# A helical minibinder against an HPt domain-containing protein

The binder covers a largely helical surface of an HPt domain-containing protein from Pseudomonadota. Aliphatic side chains lie beside acidic ones on this surface, which extends past a tryptophan to a stretch bearing lysine, serine and glycine. The 68-residue minibinder meets it with two helices and a loop.

Target sequence: MPTTPPPPPINRHWVLEQIGDDEDLLREIAAVFMLDSPDLRQRLADCLSSGDAAALHATAHCAKSAVGNFGSPLAVAAAVALEEAAKTGDTAALPALTTQLCSALLSVEEALQREVLNP

Starting binder sequence: RRLTPGEQAETYRRLQEVAAKLRAARARREANAGSGIVAAINRELAALIQELRRLLHIFFGPRFFGDN

Predicted structure:
Amino acid sequence: MPTTPPPPPINRHWVLEQIGDDEDLLREIAAVFMLDSPDLRQRLADCLSSGDAAALHATAHCAKSAVGNFGSPLAVAAAVALEEAAKTGDTAALPALTTQLCSALLSVEEALQREVLNP
Amino acid sequence: RRLTPGEQAETYRRLQEVAAKLRAARARREANAGSGIVAAINRELAALIQELRRLLHIFFGPRFFGDN
């Protein structure tokens, strides 16, 4: 059993510290992510099906930027891991890493709905 | 690369400005639902969203990833 809880999918406090507690700005940043993330998840699924490592790399890179705005260490780590595996041709790792990033993106979406958009 | 305090303040000010324009454009779109100007408002929204993405990359890239 883990003795340390996993980090949360987003860090609302951290984001607000960066932007001077501007709740309206946070909602706008979240709204843009809610537009982008489902498309990113669909692209990840498609790239995994097709085995297109270059597309996985490009999509992981986009996901990394998108989740970095929310203090999302697990999602950023998942995006970095997939980006690196796709870049270095670690084909055996790609399915698990792609699934992990998709799950992390969903977790960020759910947390933003719960904590920012529909609190 | 970390932003100077002046660059950080300016980027933050631009973020606030773009977010305010997004809110206003969304309100105009709602007020004009079914009108022929909605296509123009949607193009404005798309441009503002792209600008917001650009500013967020500048603002948060150094702050979160920690190795800039």

Structures and outcomes alike are computed rather than measured, with each effect resting on a structure prediction model's interface score. Every swap is made in the binder, and each mutant is compared with the working design, the best one so far.

## 1. Alanine 19 to lysine, arginine 53 to asparagine

This mutant is a far poorer predicted binder than the start. Originally, binder Ala19 sits against target Leu25 and Glu28, while binder Arg53 forms a salt bridge with target Asp36. The mutant cannot be placed reliably, so crowding and a lost charge pair are only possible explanations.

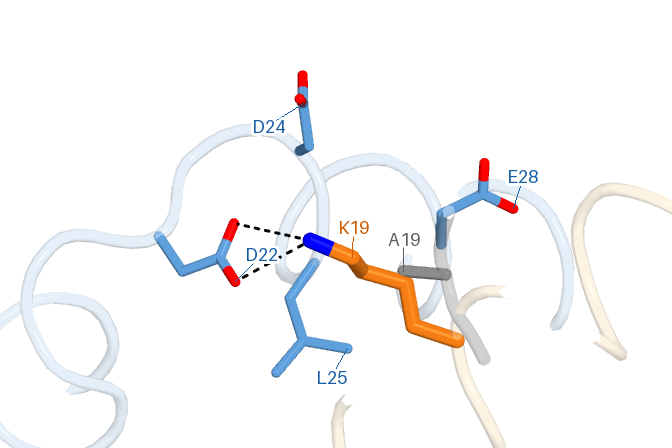
Alanine 19 to lysine near target Asp22, Asp24, Leu25 and Glu28, with the old side chain gray, the new one orange and target residues blue. Throughout, dashed lines are the polar contacts of just the one model drawn; the text goes by what most predictions agree on, which may be fewer bonds.

## 2. Leucine 22 to histidine, arginine 26 to tryptophan

The pair is inferior by the score. Binder His22 keeps leucine's contact with target Glu28 and adds a hydrogen bond, but binder Trp26 finds no stable partner where arginine had a salt bridge to that glutamate. The hydrogen bond may be too little compensation.

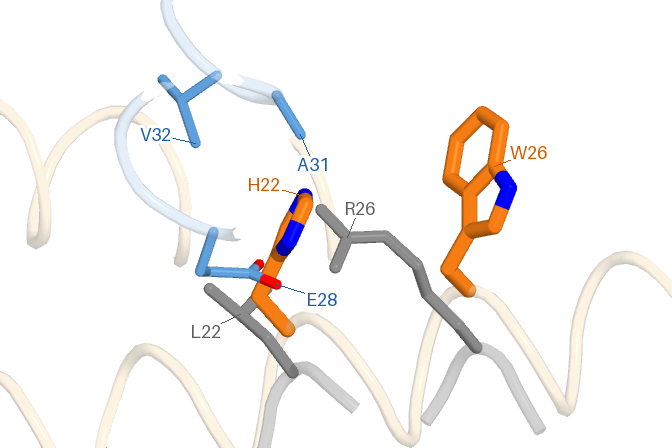
Leucine 22 to histidine and arginine 26 to tryptophan, with target Glu28, Ala31 and Val32.

## 3. Alanine 19 to methionine, isoleucine 49 to valine

A poorer predicted binder results. Binder Met19 reaches target Asp24 as well as Leu25 and Glu28, while binder Arg23 loses its contact with that aspartate. Binder Val49 meets target Val32, as isoleucine did. Extra bulk at one site or reduced bulk at the other could be responsible.

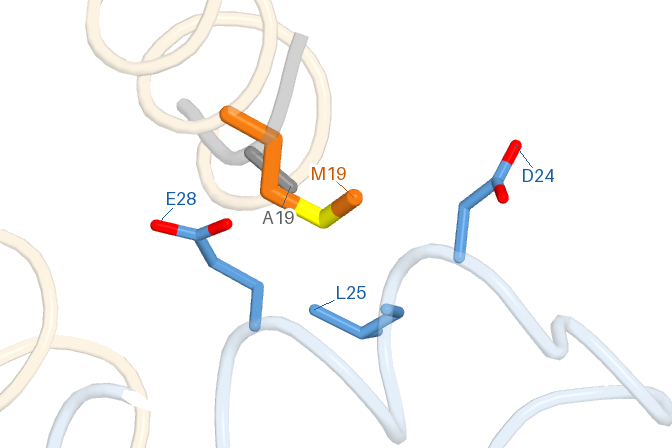
Alanine 19 to methionine, with target Asp24, Leu25 and Glu28.

## 4. Arginine 14 to glutamine, arginine 63 to phenylalanine

The score is essentially unchanged, and the start remains the working design. Neither side chain at binder position 14 consistently touches the target. Position 63 trades a hydrogen bond to target Gln18 for packing against target Trp14, perhaps an even exchange.

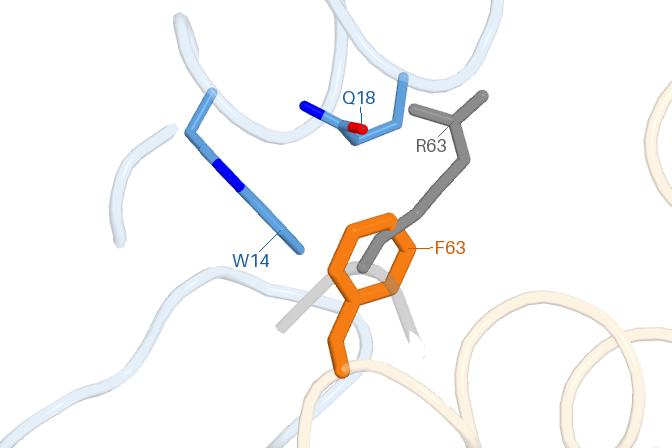
Arginine 63 to phenylalanine, with target Trp14 and Gln18.

## 5. Arginine 63 to phenylalanine, phenylalanine 64 to tyrosine

This mutant is a better predicted binder and becomes the working design. Binder Phe63 again leaves target Gln18 for Trp14. Binder Phe64 lay against target Trp14, Gly68 and Gly71; tyrosine instead contacts target Lys64, Ser65 and Gly68, hydrogen bonding to the serine's side chain and backbone. A ring that can both pack and hydrogen bond plausibly suits this partly polar patch, although neither swap is tested alone.

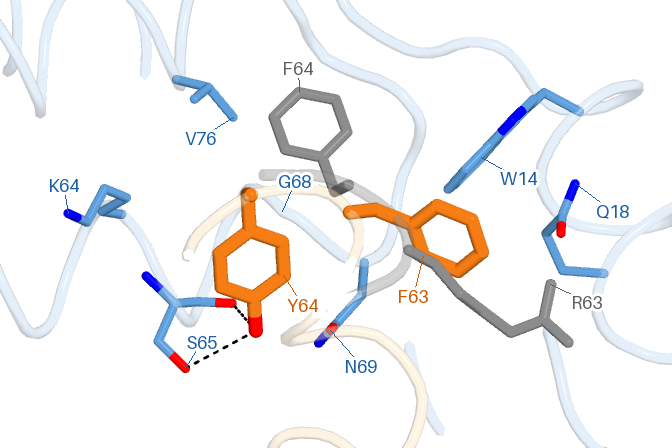
Arginine 63 to phenylalanine and phenylalanine 64 to tyrosine near target Trp14, Gln18, Lys64 and Ser65, with the old binder laid onto the new pose.

## 6. Leucine 56 to tyrosine

By the score, this swap is far inferior. Binder Leu56, on the second helix, rests on target Ile29 and Asn69. Tyrosine keeps both and adds target Val32, but binder Gln16 loses its hydrogen bond to target Asp22. The large ring may disturb how the other helix sits.

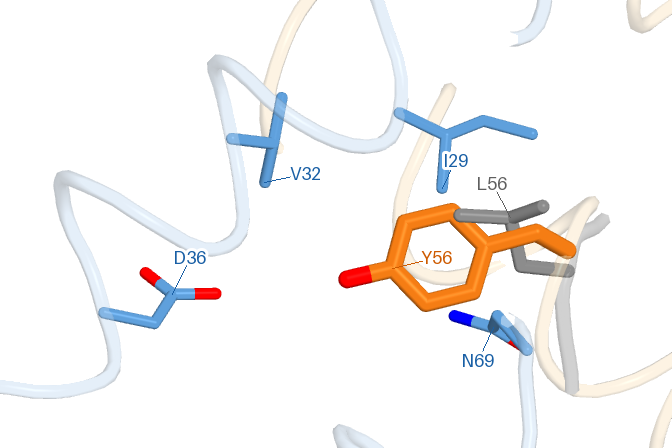
Leucine 56 to tyrosine, with target Ile29, Val32, Asp36 and Asn69.

## 7. Leucine 56 to alanine, tyrosine 64 to phenylalanine

Predicted binding stays about level, and neither swap is kept. Binder Ala56 loses target Ile29 and only grazes Asn69. Binder Phe64 gives up the hydrogen bonds to target Ser65 and lies against Trp14, Gly68, Gly71 and Val76. Meanwhile, binder Leu52 gains target Glu28 and Ile29, which may offset the losses.

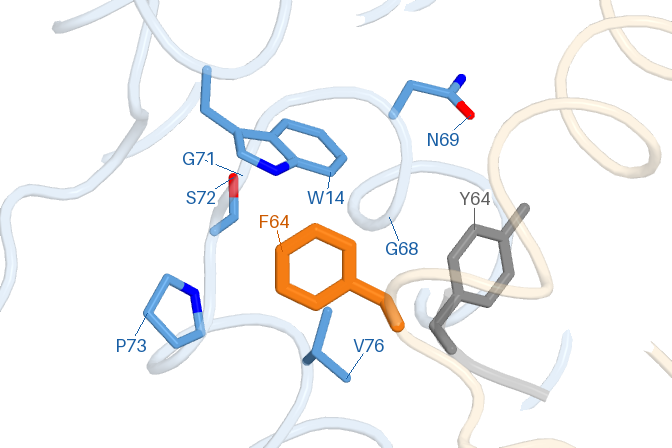
Tyrosine 64 to phenylalanine, with target Trp14, Gly68, Gly71 and Val76.

## 8. Tyrosine 12 to leucine

The mutant is a far better predicted binder and takes over as the working design. Binder Tyr12 touched target Ile19 and Leu25 and hydrogen bonded to the isoleucine's backbone. Leucine retains only the packing against target Ile19, which binder Phe60 now reaches too. A smaller aliphatic side chain may let the helices settle around this nonpolar residue, outweighing the lost hydrogen bond.

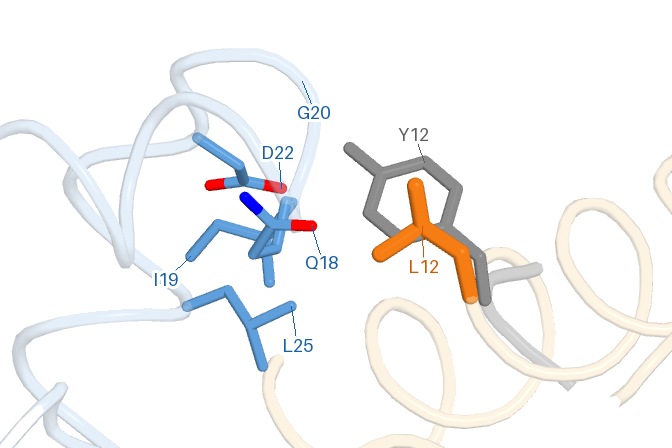
Tyrosine 12 to leucine, with target Gln18, Ile19, Asp22 and Leu25.

## 9. Phenylalanine 59 to proline, tyrosine 64 to valine

Together these make a poorer predicted binder. Binder Pro59 loses phenylalanine's contact with target Gln18, and binder Val64 leaves the patch around target Ser65, merely brushing Trp14. The binder also shifts on the target. Proline tends to disrupt helices and valine lacks a ring's reach, so either could contribute.

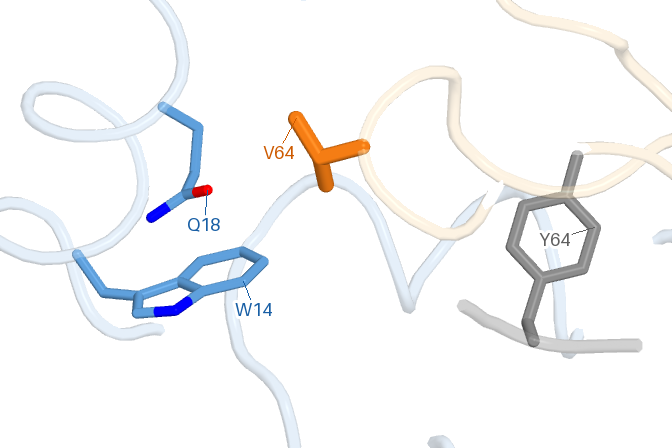
Tyrosine 64 to valine near target Trp14 and Gln18, with the old binder laid onto the new pose.

## 10. Isoleucine 49 to tryptophan, arginine 53 to glutamine

This combination scores as inferior. Binder Trp49 keeps target Val32 and adds Leu35. Binder Gln53 touches target Val32 but offers Asp36 only a hydrogen bond in place of a salt bridge. Losing the positive charge beside this carboxylate is a plausible cost.

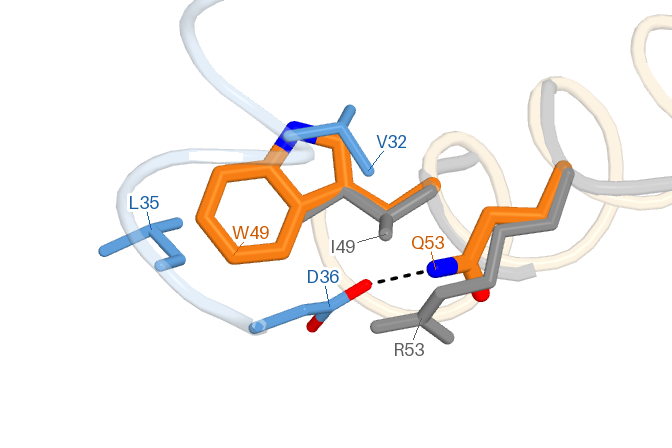
Isoleucine 49 to tryptophan and arginine 53 to glutamine, with target Val32, Leu35 and Asp36.

## 11. Alanine 19 to arginine, leucine 52 to tyrosine

The result is a much poorer predicted binder. In the working design, binder Ala19 contacts target Leu25 and Glu28, and binder Leu52 contacts target Val32. The mutant yields no dependable arrangement to compare. Every mutant that enlarges Ala19 fares worse, suggesting limited room, though each carries a second swap.

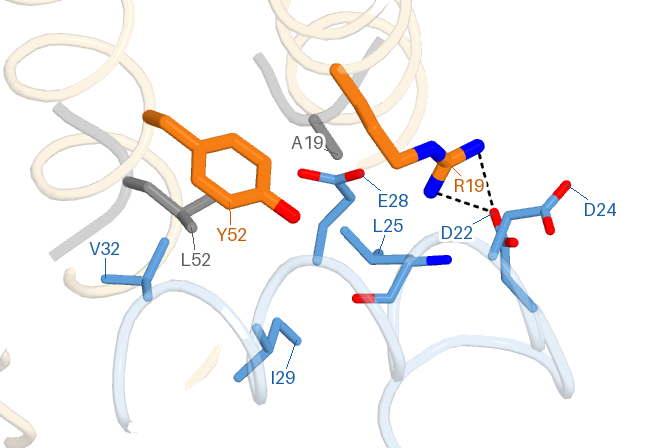
Alanine 19 to arginine and leucine 52 to tyrosine, with target Leu25, Glu28, Ile29 and Val32.

## 12. Leucine 15 to methionine

The score hardly moves, so leucine stays. Either side chain at binder position 15 lies against target Leu25, consistent with their similar size and nonpolar character.

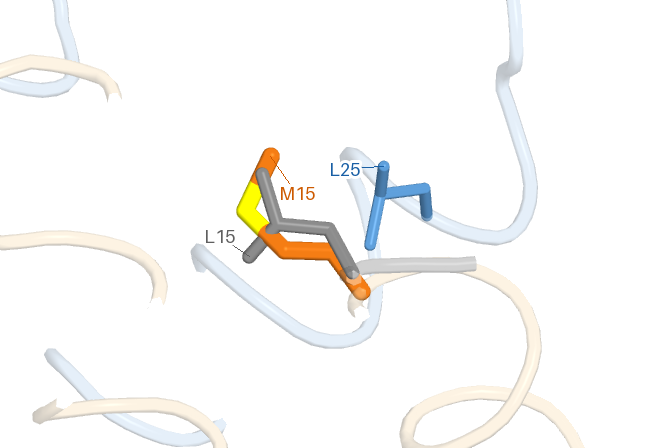
Leucine 15 to methionine, with target Leu25.

## 13. Leucine 22 to isoleucine, phenylalanine 63 to aspartate

This mutant is a comparable predicted binder and is not carried forward. Binder Ile22 rests on target Glu28, which leucine only skimmed, while binder Asp63 loses the ring's contact with target Trp14. Either that aromatic contact matters little or the swaps cancel.

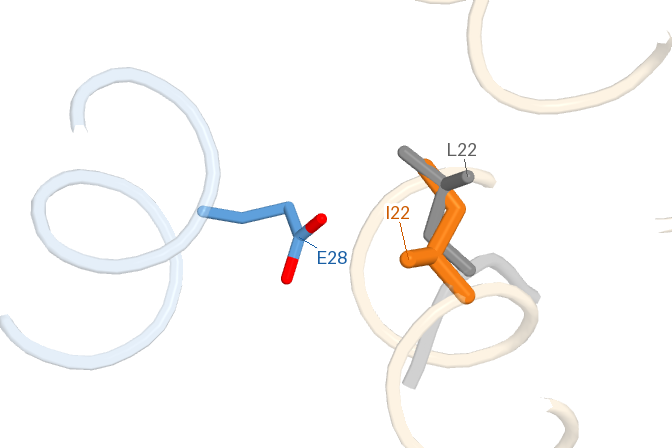
Leucine 22 to isoleucine, with target Glu28.

## 14. Arginine 26 to lysine, phenylalanine 65 to aspartate

The pair is superior by the score, and both swaps enter the working design. Binder Lys26 preserves the salt bridge to target Glu28. In the binder's loop, Asp65 exchanges phenylalanine's contact with target His61 for a salt bridge to target Lys64. The new charge pair is an appealing explanation, but the swaps are not separated.

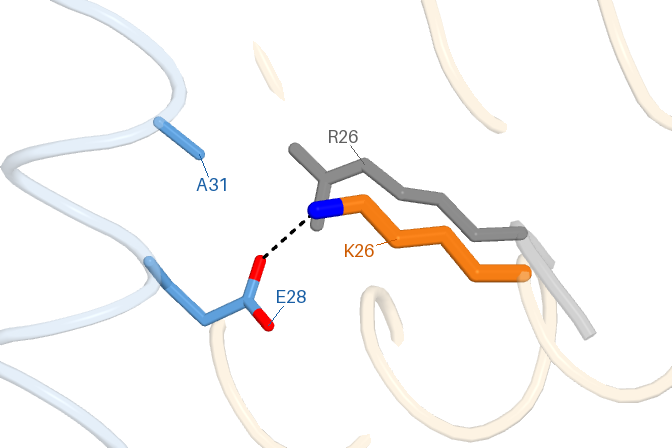
Arginine 26 to lysine, with target Glu28 and Ala31.

## 15. Phenylalanine 59 to glutamine, phenylalanine 63 to glycine

These swaps give a poorer predicted binder. Binder Gln59 replaces packing against target Gln18 with a hydrogen bond to its backbone, and binder Gly63 loses target Trp14. Binder Tyr64 also stops packing against target Lys64 and Ser65, and binder Asp65 loses its salt bridge. Removing both rings and adding a flexible glycine may loosen this end of the helix.

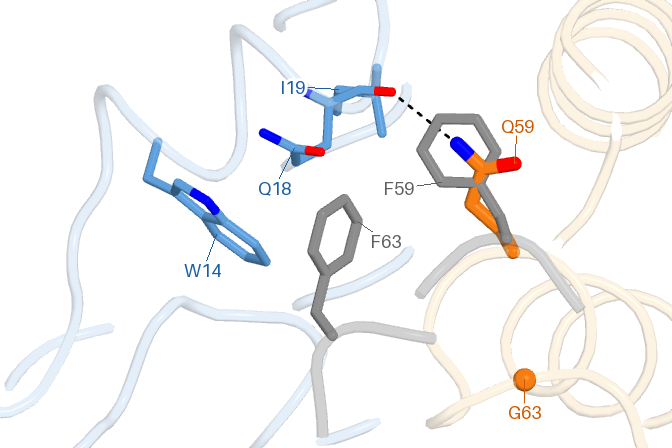
Phenylalanine 59 to glutamine and phenylalanine 63 to glycine, with target Trp14, Gln18 and Ile19.

## 16. Isoleucine 49 to tryptophan

Predicted binding is about the same, and isoleucine is retained. Binder Trp49 again extends the contact from target Val32 to Leu35, without evident benefit. This points to the Arg53 swap as the liability in mutant 10, although the working design has changed since then.

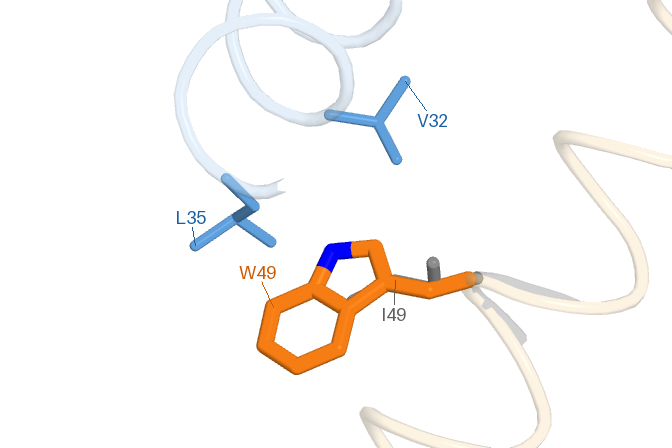
Isoleucine 49 to tryptophan, with target Val32 and Leu35.

## The overall best and what the target favors

Mutant 14 ranks highest and is a far better predicted binder than the start. It differs by carrying Leu12, Lys26, Phe63, Tyr64 and Asp65.

Final binder sequence: RRLTPGEQAETLRRLQEVAAKLRAAKARREANAGSGIVAAINRELAALIQELRRLLHIFFGPFYDGDN

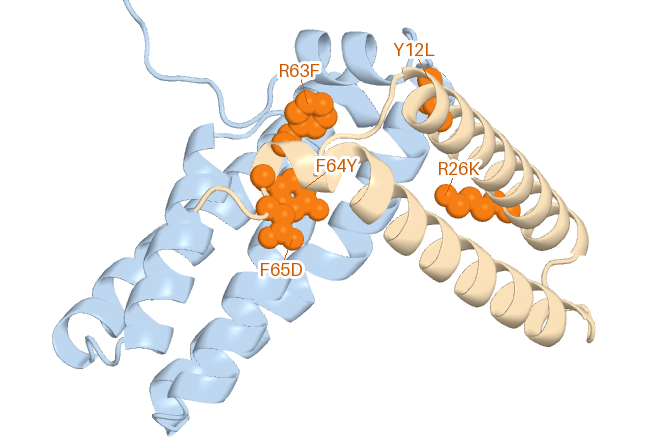
The whole final complex, with the target pale blue, the binder pale orange and side chains that differ from the start as orange spheres.

The predictions favor moderately sized nonpolar side chains over the target's aliphatic patch. Binder Leu12 against target Ile19 has the clearest support, accompanied by binder Leu15, Ile49 and Leu56 against target Leu25, Val32 and Ile29, respectively. Around them, the favored design pairs opposite charges: binder Lys26 with target Glu28, binder Arg53 with target Asp36, and binder Asp65 with target Lys64. Binder Gln16 adds a hydrogen bond to target Asp22.

Aromatic rings complete the modelled interface, with binder Phe59 and Phe60 around target Gln18 and binder Tyr64 over target Ser65 and Gly68. Binder positions 15, 49 and 63 appear to allow some variation. The predictions argue against tyrosine at binder positions 12 and 56. Less directly, through paired swaps, they also disfavor enlarging Ala19, removing the positive charge at 26 or 53, and stripping rings from the end of the second helix while introducing proline or glycine.